The target is an endonuclease from the TACK group: MHGDTDARRDGVRAHHRIAERYPTIRWAFKWRDFMISGVPDGITDNFVYEFKTTKNRFLLNYMKPVAFTQADLYAHFFRRPMKRVQIYLRETGEILTWMEYADEENARSTLEKFREHKYIK

The starting antibody Fv, with heavy (HC) and light (LC) chains each numbered sequentially: VH: EVQLLESGGGLVQPGGSLRLSCAASGFTISLEFMSWVRQAPGKGLEWVSTILRFSSRTYDAESVKGRFTISRDNSKNTLYLQMNSLRAEDTAVYYCAKPNYTFSTGGPGMIFPPWGQGTLVTVSS VL: QSALTQPRSVSGSPGQSVTISCTGTRSDVGLLEAVSWYQQHPGKAPKVIIYDVSTRPSGVPDRFSGSKSGNTASLTISGLQAEDEADYYCSASVRFKGLFGGGTKVTVL

In silico complex, binder last:
């Protein structure tokens, strides 16, 4: 939480300054016996938008799967066919951008892993 | 900076098997779509197979479905194409590609460059 | 036959314009959501010259232009030059599956 809090504040500042602006909404979805809620960074008619930050290209290897999976989950729940993902590299100021079809199976498999982790602990 | 180097091509008899390799550098293969595209001598390009980001999920052309399997080894940053039950019509130069998706008013499109240099597979008695 | 139909060849004199068509032959979808065009010189790997129907990558001359109408995409080469003699392929995708046209040989007379 402590080191994470500093990185989280840096990410919030970058999000406010750099992220693209789209309408969004907080929503709760029932999935099996769970209640899953979230606020995507943006929602349009055709895509969900997710903005993430990370320090450098080494940490990008970890952030890219996280960002893409979160966008795939939002696309699944908000029933959007596509995702737009941006990752800001704080060390260099680079903005990496992807616009792709959402991966429905990645969303499904991620939800199943979450369910298994909860029961297995 | 992205570099792709195919290897493993050669002469093989009909019904035989062969595994192609593609060594990748300049990017992390597990984070990307990866594809095989082939070109028979004197013929056009044909998409063969694609493996999706972060996973082992794949899509294959109908002409190779059930016979060819795309895979990758993330620890070696290497893409593979296992080719079984080879036929004469599989004779081609096989290119390893890192496709990218683009988006405009026409929707998302797959673009195959960058390519490797290709490896020749010849299926002949 | 491929799912994308191109003429086998086209020709023109230097300075003229040639147009290559790429027509979808499948009935099941708006096939050409985004079309790309590849140029291939003999012995070389294909190079993308148009993507997203009409966008040129950096370094591609503006004499190359693309358009789409209905289920047909077109590549136009204006001000034809000798170096434009090559094979040209259209490409499309349906979600995660790729498609190529059969290719068109452009001859500069």
């Amino acid at each position: 939480m402590h080191g994470d809090t500093d990185a989280r504040r840096d990410g919030v500042r970058a999000h406010h300054r750099i992220a693209e602006r789209y309408p969004t909404i907080r929503w709760a979805f029932k999935w099996r016996d769970f209640m899953i809620s979230g606020v995507p960074d943006g929602i349009t008619d055709n895509f969900v938008y997710e903005f993430k930050t990370t320090k450098n290209r080494f940490l990008l290897n970890y952030m890219k799967p996280v960002a893409f999976t979160q966008a795939d989950l939002y696309a699944h729940f908000f029933r959007r066919p596509m995702k737009r993902v941006q990752i800001y590299l704080r060390e260099t100021g680079e903005i990496l951008t992807w616009m792709e079809y959402a991966d429905e199976e990645n969303a499904r498999s991620t939800l199943e892993k979450f369910r298994e982790h909860k029961y297995i602990k | 900076e992205v570099q792709l180097l195919e290897s493993g091509g050669g002469l093989v008899q009909p019904g035989g098997s062969l595994r192609l390799s593609c060594a990748a550098s300049g990017f992390t293969i597990s984070l990307e779509f990866m594809s095989w595209v082939r070109q028979a001598p004197g013929k056009g390009l044909e998409w063969v197979s694609t493996i999706l980001r972060f996973s082992s999920r794949t899509y294959d052309a109908e002409s190779v479905k059930g016979r060819f399997t795309i895979s990758r080894d993330n620890s070696k940053n290497t893409l593979y194409l296992q080719m079984n039950s080879l036929r004469a019509e599989d004779t081609a130069v096989y290119y390893c590609a890192k496709p990218n998706y683009t988006f405009s008013t026409g929707g998302p499109g797959m673009i195959f460059p960058p390519w490797g240099q290709g490896t020749l597979v010849t299926v002949s008695s | 036959q491929s799912a994308l139909t191109q003429p086998r060849s086209v020709s023109g004199s230097p300075g003229q314009s040639v147009t290559i068509s790429c027509t979808g032959t499948r009935s099941d979808v708006g096939l050409l959501e985004a079309v790309s065009w590849y140029q291939q010189h003999p012995g070389k790997a294909p190079k993308v010259i148009i993507y997203d129907v009409s966008t040129r990558p950096s370094g591609v001359p503006d004499r190359f232009s693309g358009s789409k109408s209905g289920n047909t995409a077109s590549l136009t080469i204006s001000g034809l030059q000798a170096e434009d003699e090559a094979d040209y392929y259209c490409s499309a995708s349906v979600r995660f599956k790729g498609l190529f046209g059969g290719g068109t040989k452009v001859t500069v007379l």

All structures and binding outcomes here come from computation rather than experiment.

Problem: HC Gly106, in CDR-H3, makes no lasting contact with the target. How does HC G106N compare with the starting design, the first reference?

Solution: The change is predicted to be tolerated, with no clear gain, so the reference stays. Asn106 is equally uninvolved, which probably explains the result, although LC Arg95 gains a hydrogen bond to the backbone of target Ala102.

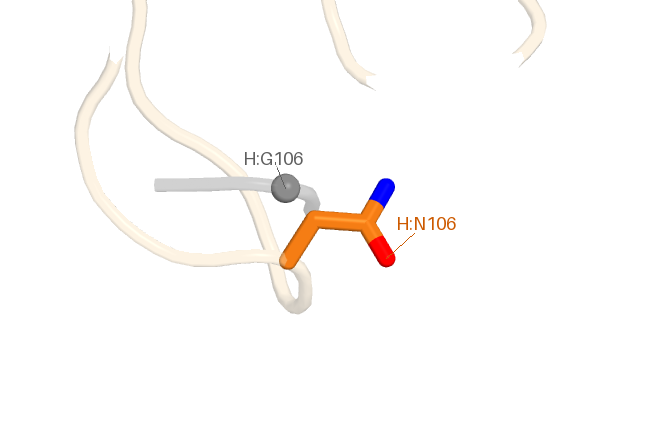
HC G106N, old side chain gray and new orange, with no target residue (blue in close-ups) near enough to draw. Dashes in these pictures mark polar contacts in a single prediction; the text follows the consensus of the predictions, so the two can differ.

Problem: HC Arg53, in CDR-H2, forms a salt bridge with target Glu100, rests against Phe68 and lies near the like-charged Lys64. HC Tyr101, in CDR-H3, also contacts target Glu100. What does HC R53Y+Y101L do?

Solution: This mutant is predicted to bind far worse and is dropped. It has no reliable modelled placement. The lost salt bridge is a plausible cause, but the two changes are not separated here.

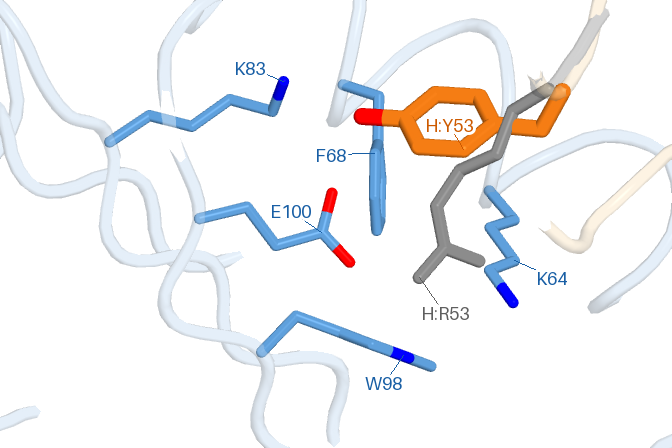
HC R53Y, overlaid on the reference pose, with target Lys64, Phe68, Lys83, Trp98 and Glu100.

Problem: What happens with HC R53Y alone, which replaces the partner of target Glu100 but keeps HC Tyr101?

Solution: Predicted affinity is again far lower, and HC Arg53 stays. This change alone leaves the binding mode uncertain. Tyrosine could lie against target Phe68 and avoid repelling Lys64, so the charge pairing with Glu100 probably matters more than either.

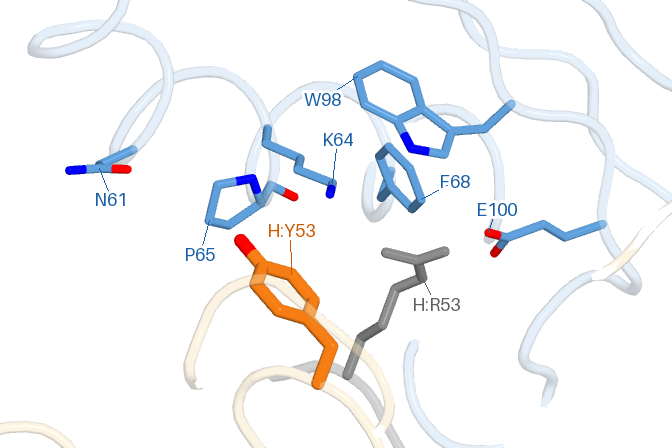
HC R53Y alone, overlaid on the reference pose, with target residues including Lys64, Phe68 and Glu100.

Problem: HC Thr28, in CDR-H1, grazes target Asn61, HC Arg53 and Tyr101 meet target Glu100, and LC Arg95, in CDR-L3, leans on target Tyr101. How does HC T28D+R53F+Y101K with LC R95F fare?

Solution: The set is predicted to be severely damaging and is discarded. No trustworthy complex emerges. Removing HC Arg53 may be explanation enough, so little can be said about the other changes.

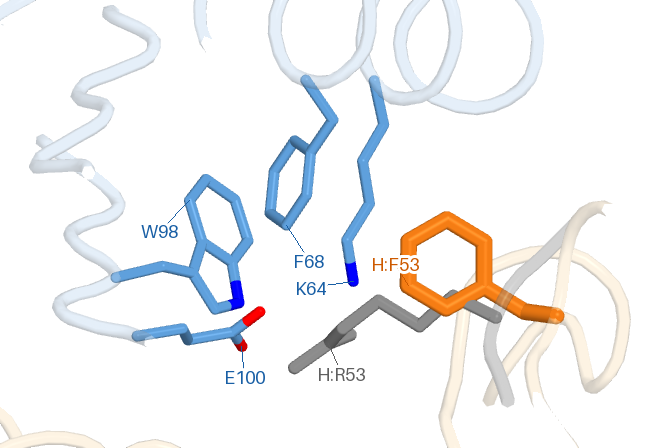
HC R53F, overlaid on the reference pose, with target Lys64, Phe68, Trp98 and Glu100.

Problem: In CDR-H2, HC Leu52 brushes target Asp103, and HC Phe54 covers target Lys64, Pro65 and Phe68. HC Arg57 forms a salt bridge with target Asp103 and contacts Glu105 and Asn106. What follows from HC L52D+F54Y+R57K?

Solution: Predicted affinity is much lower, so the reference holds. The new contacts cannot be assigned reliably. An aspartate might repel target Asp103, and the tyrosine hydroxyl might suit the nonpolar patch poorly.

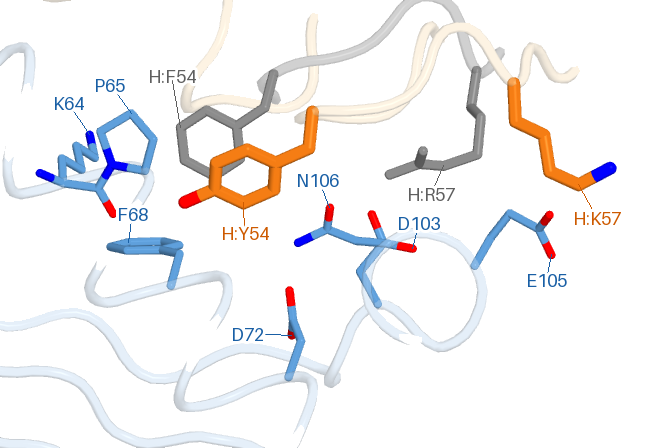
HC F54Y+R57K, overlaid on the reference pose, with target residues including Pro65, Phe68 and Asp103.

Problem: HC Phe33, in CDR-H1, sits against target Glu100. What is the effect of HC F33I?

Solution: The mutant is predicted to bind better and becomes the reference. HC Ile33 only skims target Glu100, and HC Arg57 loses its salt bridge with target Asp103. These contacts do not explain the gain, though a smaller side chain may ease crowding.

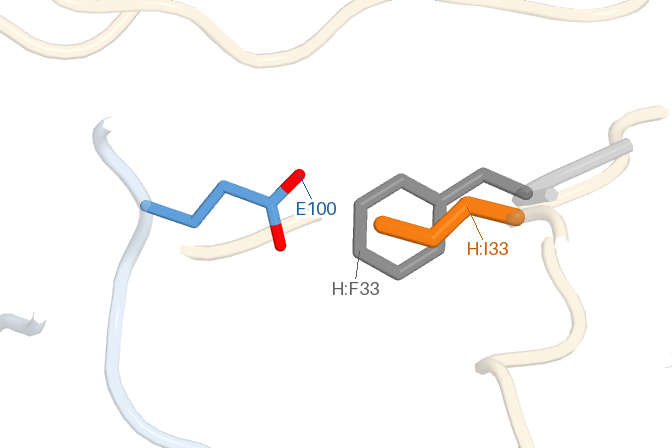
HC F33I beside target Glu100.

Problem: HC Glu32 forms a salt bridge with target Lys64, and HC Leu52 grazes target Asp103. HC Phe54 now contacts target Pro65, Phe68 and Asn106, while LC Arg95 meets target Tyr101. What about HC E32L+L52R+F54S with LC R95F?

Solution: This combination is predicted to bind far worse and is set aside. Its position on the target is unresolved. Losing both a salt bridge and an aromatic contact is a likely reason, with each one's share unknown.

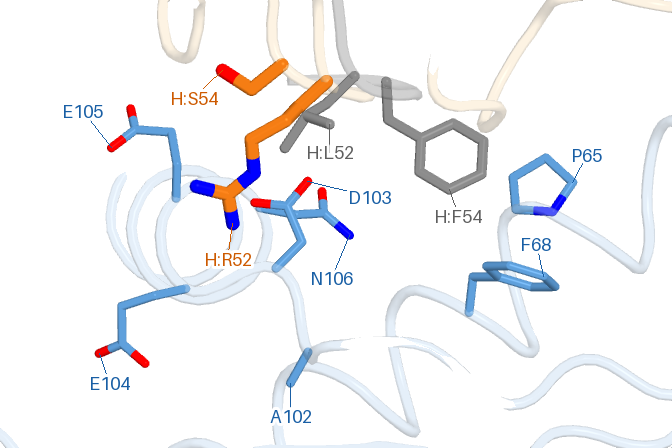
HC L52R+F54S, overlaid on the reference pose, with target residues including Pro65, Phe68 and Asp103.

Problem: HC Thr28 lightly touches target Asn61. HC Leu31 contacts target Asn61 and Pro65 and makes a backbone hydrogen bond with Lys64, while HC Arg57 rests on target Glu105. How does HC T28I+L31N+R57G compare?

Solution: Predicted affinity is higher, and all three changes enter the reference. HC Ile28 settles against target Asn61, and HC Asn31 hydrogen-bonds to that residue's backbone while still contacting target Pro65. HC Gly57 has no stable contact. A closer fit around target Asn61 may be responsible, though no change is isolated.

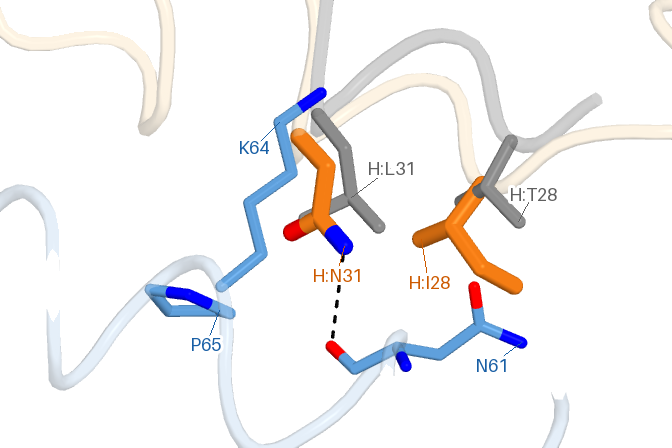
HC T28I+L31N with target Asn61, Lys64 and Pro65.

Problem: In this reference, HC Ser55 in CDR-H2 and HC Tyr101 and Pro108 in CDR-H3 have no persistent target contacts. What does HC S55T+Y101F+P108L do?

Solution: It is predicted to be damaging and is not kept. HC Leu108 reaches target Met82, Glu100 and Tyr101, HC Phe101 brushes target Met99 and Glu100, and HC Thr55 remains unengaged. The added contacts do not account for the decline.

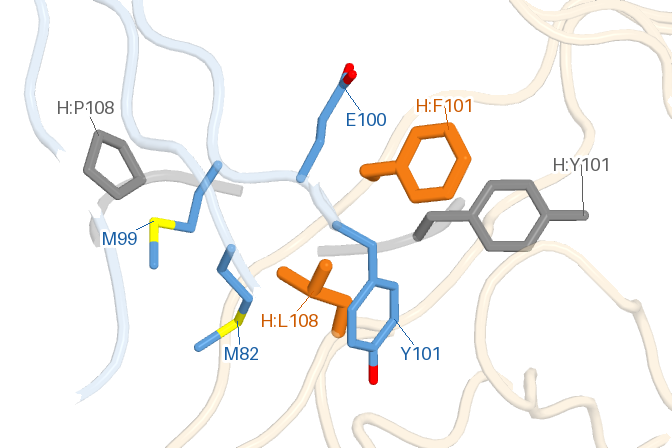
HC Y101F+P108L with target Met82, Met99, Glu100 and Tyr101, the reference overlaid on the mutant's pose.

Problem: HC Phe54 lies on target Pro65 and Phe68. HC Ser56 hydrogen-bonds to target Asp103 and contacts Glu105 and Asn106. HC Phe103 rests on target Met82 and Met99, and HC Gly106 has no regular partner. How does HC F54Q+S56K+F103A+G106N fare?

Solution: The mutant is predicted to bind much worse, leaving the reference unchanged. The binder shifts, with HC Gln54 just reaching target Pro65 and HC Ala103 grazing target Thr97. HC Lys56 contacts target Asn106 and hydrogen-bonds to Ser109, but approaches the positive Lys113. HC Asn106 stays unengaged. Stripping two aromatic rings from nonpolar patches probably hurts, and charge repulsion may add to it.

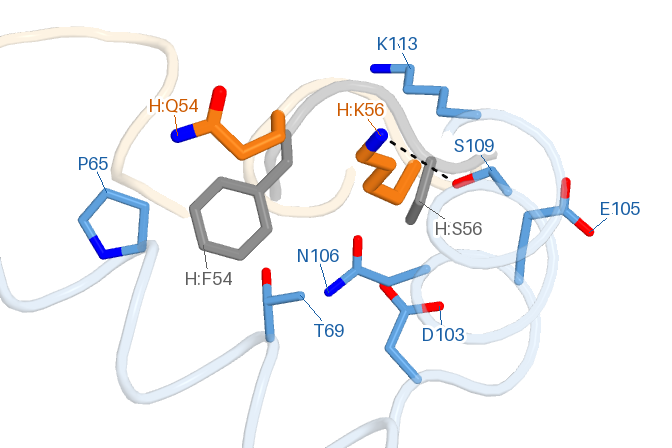
HC F54Q+S56K with target residues including Pro65, Asp103, Asn106, Ser109 and Lys113.

Problem: HC Asn31 and Ser56 hydrogen-bond to the target's Asn61 backbone and Asp103, respectively. HC Gly106 lacks a partner, and LC Phe96 skims target Tyr101 and Ala102. What results from HC N31R+S56W+G106S with LC F96T?

Solution: Far lower predicted affinity rules this mutant out. No dependable binding mode is found. Bulky replacements for two small hydrogen-bonding residues may not fit.

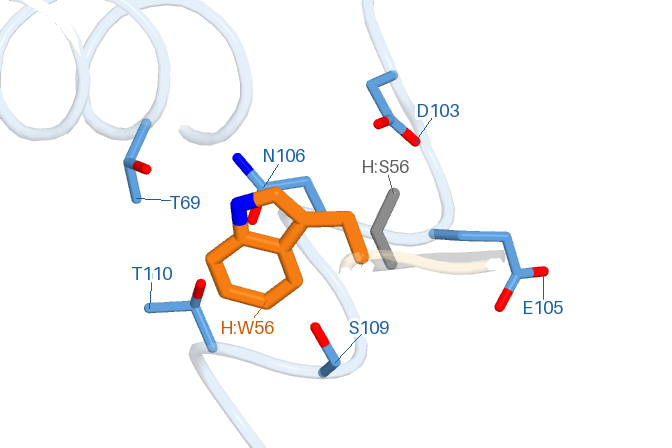
HC S56W, overlaid on the reference pose, with target residues including Asp103, Glu105 and Asn106.

Problem: HC Ile28 contacts target Asn61, and HC Phe103 contacts target Met82 and Met99. What does HC I28Q+F103M do?

Solution: The pair is predicted to bind worse and is dropped. Both positions keep their partners, while HC Asn31 gains a backbone hydrogen bond with target Lys64 and loses contact with Pro65. More flexible side chains may hold the same surfaces less well, but either change could be responsible.

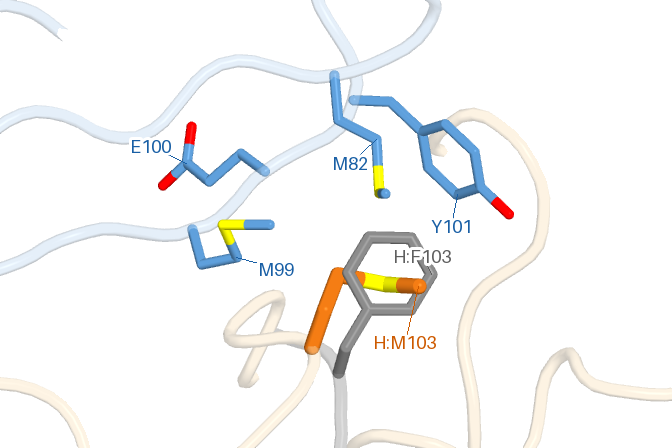
HC F103M with target Met82, Met99, Glu100 and Tyr101.

Problem: With HC Phe103 on target Met82 and Met99, and HC Pro108 still unengaged, how does HC F103Y+P108L compare?

Solution: These changes are predicted to be advantageous and join the reference. HC Tyr103 retains both methionines, HC Leu108 spans target Met82, Met99, Glu100 and Tyr101, and HC Tyr101 gains contact with target Tyr101. Broader nonpolar coverage of these strands may help. However, P108L also appears in the rejected HC S55T+Y101F+P108L, so it does not guarantee a gain.

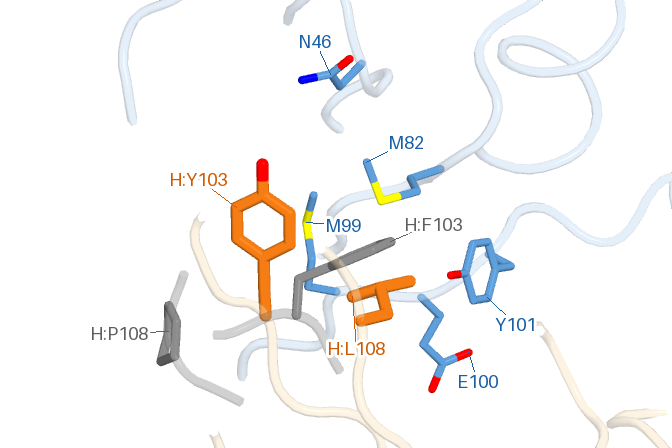
HC F103Y+P108L with target Asn46, Met82, Met99, Glu100 and Tyr101, the reference overlaid on the mutant's pose.

Problem: HC Tyr101 contacts target Glu100 and Tyr101, and LC Phe96 also meets the latter. HC Thr102 and Gly109 make no lasting contacts. What is the effect of HC Y101F+T102V+G109Q with LC F96Y?

Solution: Predicted affinity is higher, making this mutant the reference. Both aromatic positions keep their partners, HC Val102 and Gln109 remain unengaged, and HC Phe54 adds contact with target Asn106. Such similar contacts leave the cause unclear.

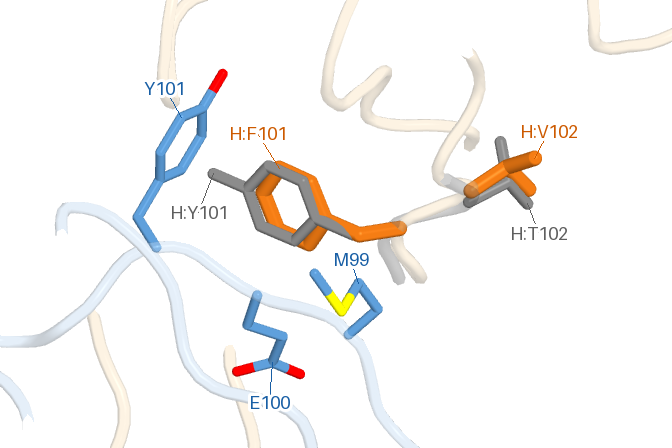
HC Y101F+T102V with target Met99, Glu100 and Tyr101.

Problem: HC Gly57 has no stable target contact. What happens when HC G57R restores the original arginine?

Solution: Predicted affinity is about the same, so glycine stays. HC Arg57 grazes target Glu105, HC Phe54 loses target Asn106, and HC Ser56 loses its hydrogen bond to target Asp103 and its contact with Glu105. This suggests that the earlier gain from HC T28I+L31N+R57G owes more to CDR-H1, although the background differs.

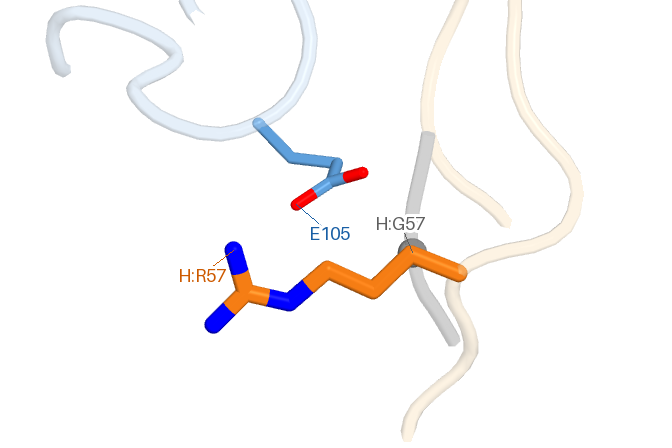
HC G57R beside target Glu105.

The best design overall carries HC T28I+L31N+F33I+R57G+Y101F+T102V+F103Y+P108L+G109Q with LC F96Y. It is predicted to bind far better than the start, through a confidently modelled interface.

Its sequence is: VH: EVQLLESGGGLVQPGGSLRLSCAASGFIISNEIMSWVRQAPGKGLEWVSTILRFSSGTYDAESVKGRFTISRDNSKNTLYLQMNSLRAEDTAVYYCAKPNFVYSTGGLQMIFPPWGQGTLVTVSS VL: QSALTQPRSVSGSPGQSVTISCTGTRSDVGLLEAVSWYQQHPGKAPKVIIYDVSTRPSGVPDRFSGSKSGNTASLTISGLQAEDEADYYCSASVRYKGLFGGGTKVTVL

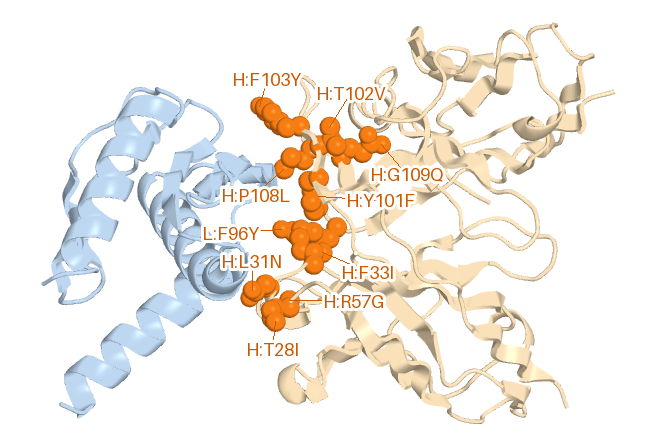
The final complex, target pale blue and binder pale orange, with side chains that differ from the start as orange spheres.

The predictions favor a binder that combines charge pairing with aromatic and aliphatic packing. The clearest preference is for HC Arg53 opposite target Glu100. HC Glu32 opposite target Lys64, HC Phe54 on target Pro65 and Phe68, and a small hydrogen-bonding HC Ser56 at target Asp103 also appear worth keeping, though that evidence comes from combined changes.

Near target Asn61, the models favor a branched nonpolar HC Ile28 together with a hydrogen-bonding HC Asn31. Over the target's Met82 and Met99 to Tyr101, they favor aromatic rings at HC 101 and 103 alongside HC Leu108, with LC Arg95 and Tyr96 against target Tyr101. Isoleucine is preferred to phenylalanine at HC 33, while HC 57 accepts glycine or arginine and HC 106 glycine or asparagine.

The predictions argue against an aromatic replacement for HC Arg53 and, less directly, against removing the rings at HC 54 and 103 or placing bulky residues at HC 31 and 56. Extra contacts alone do not ensure higher predicted affinity.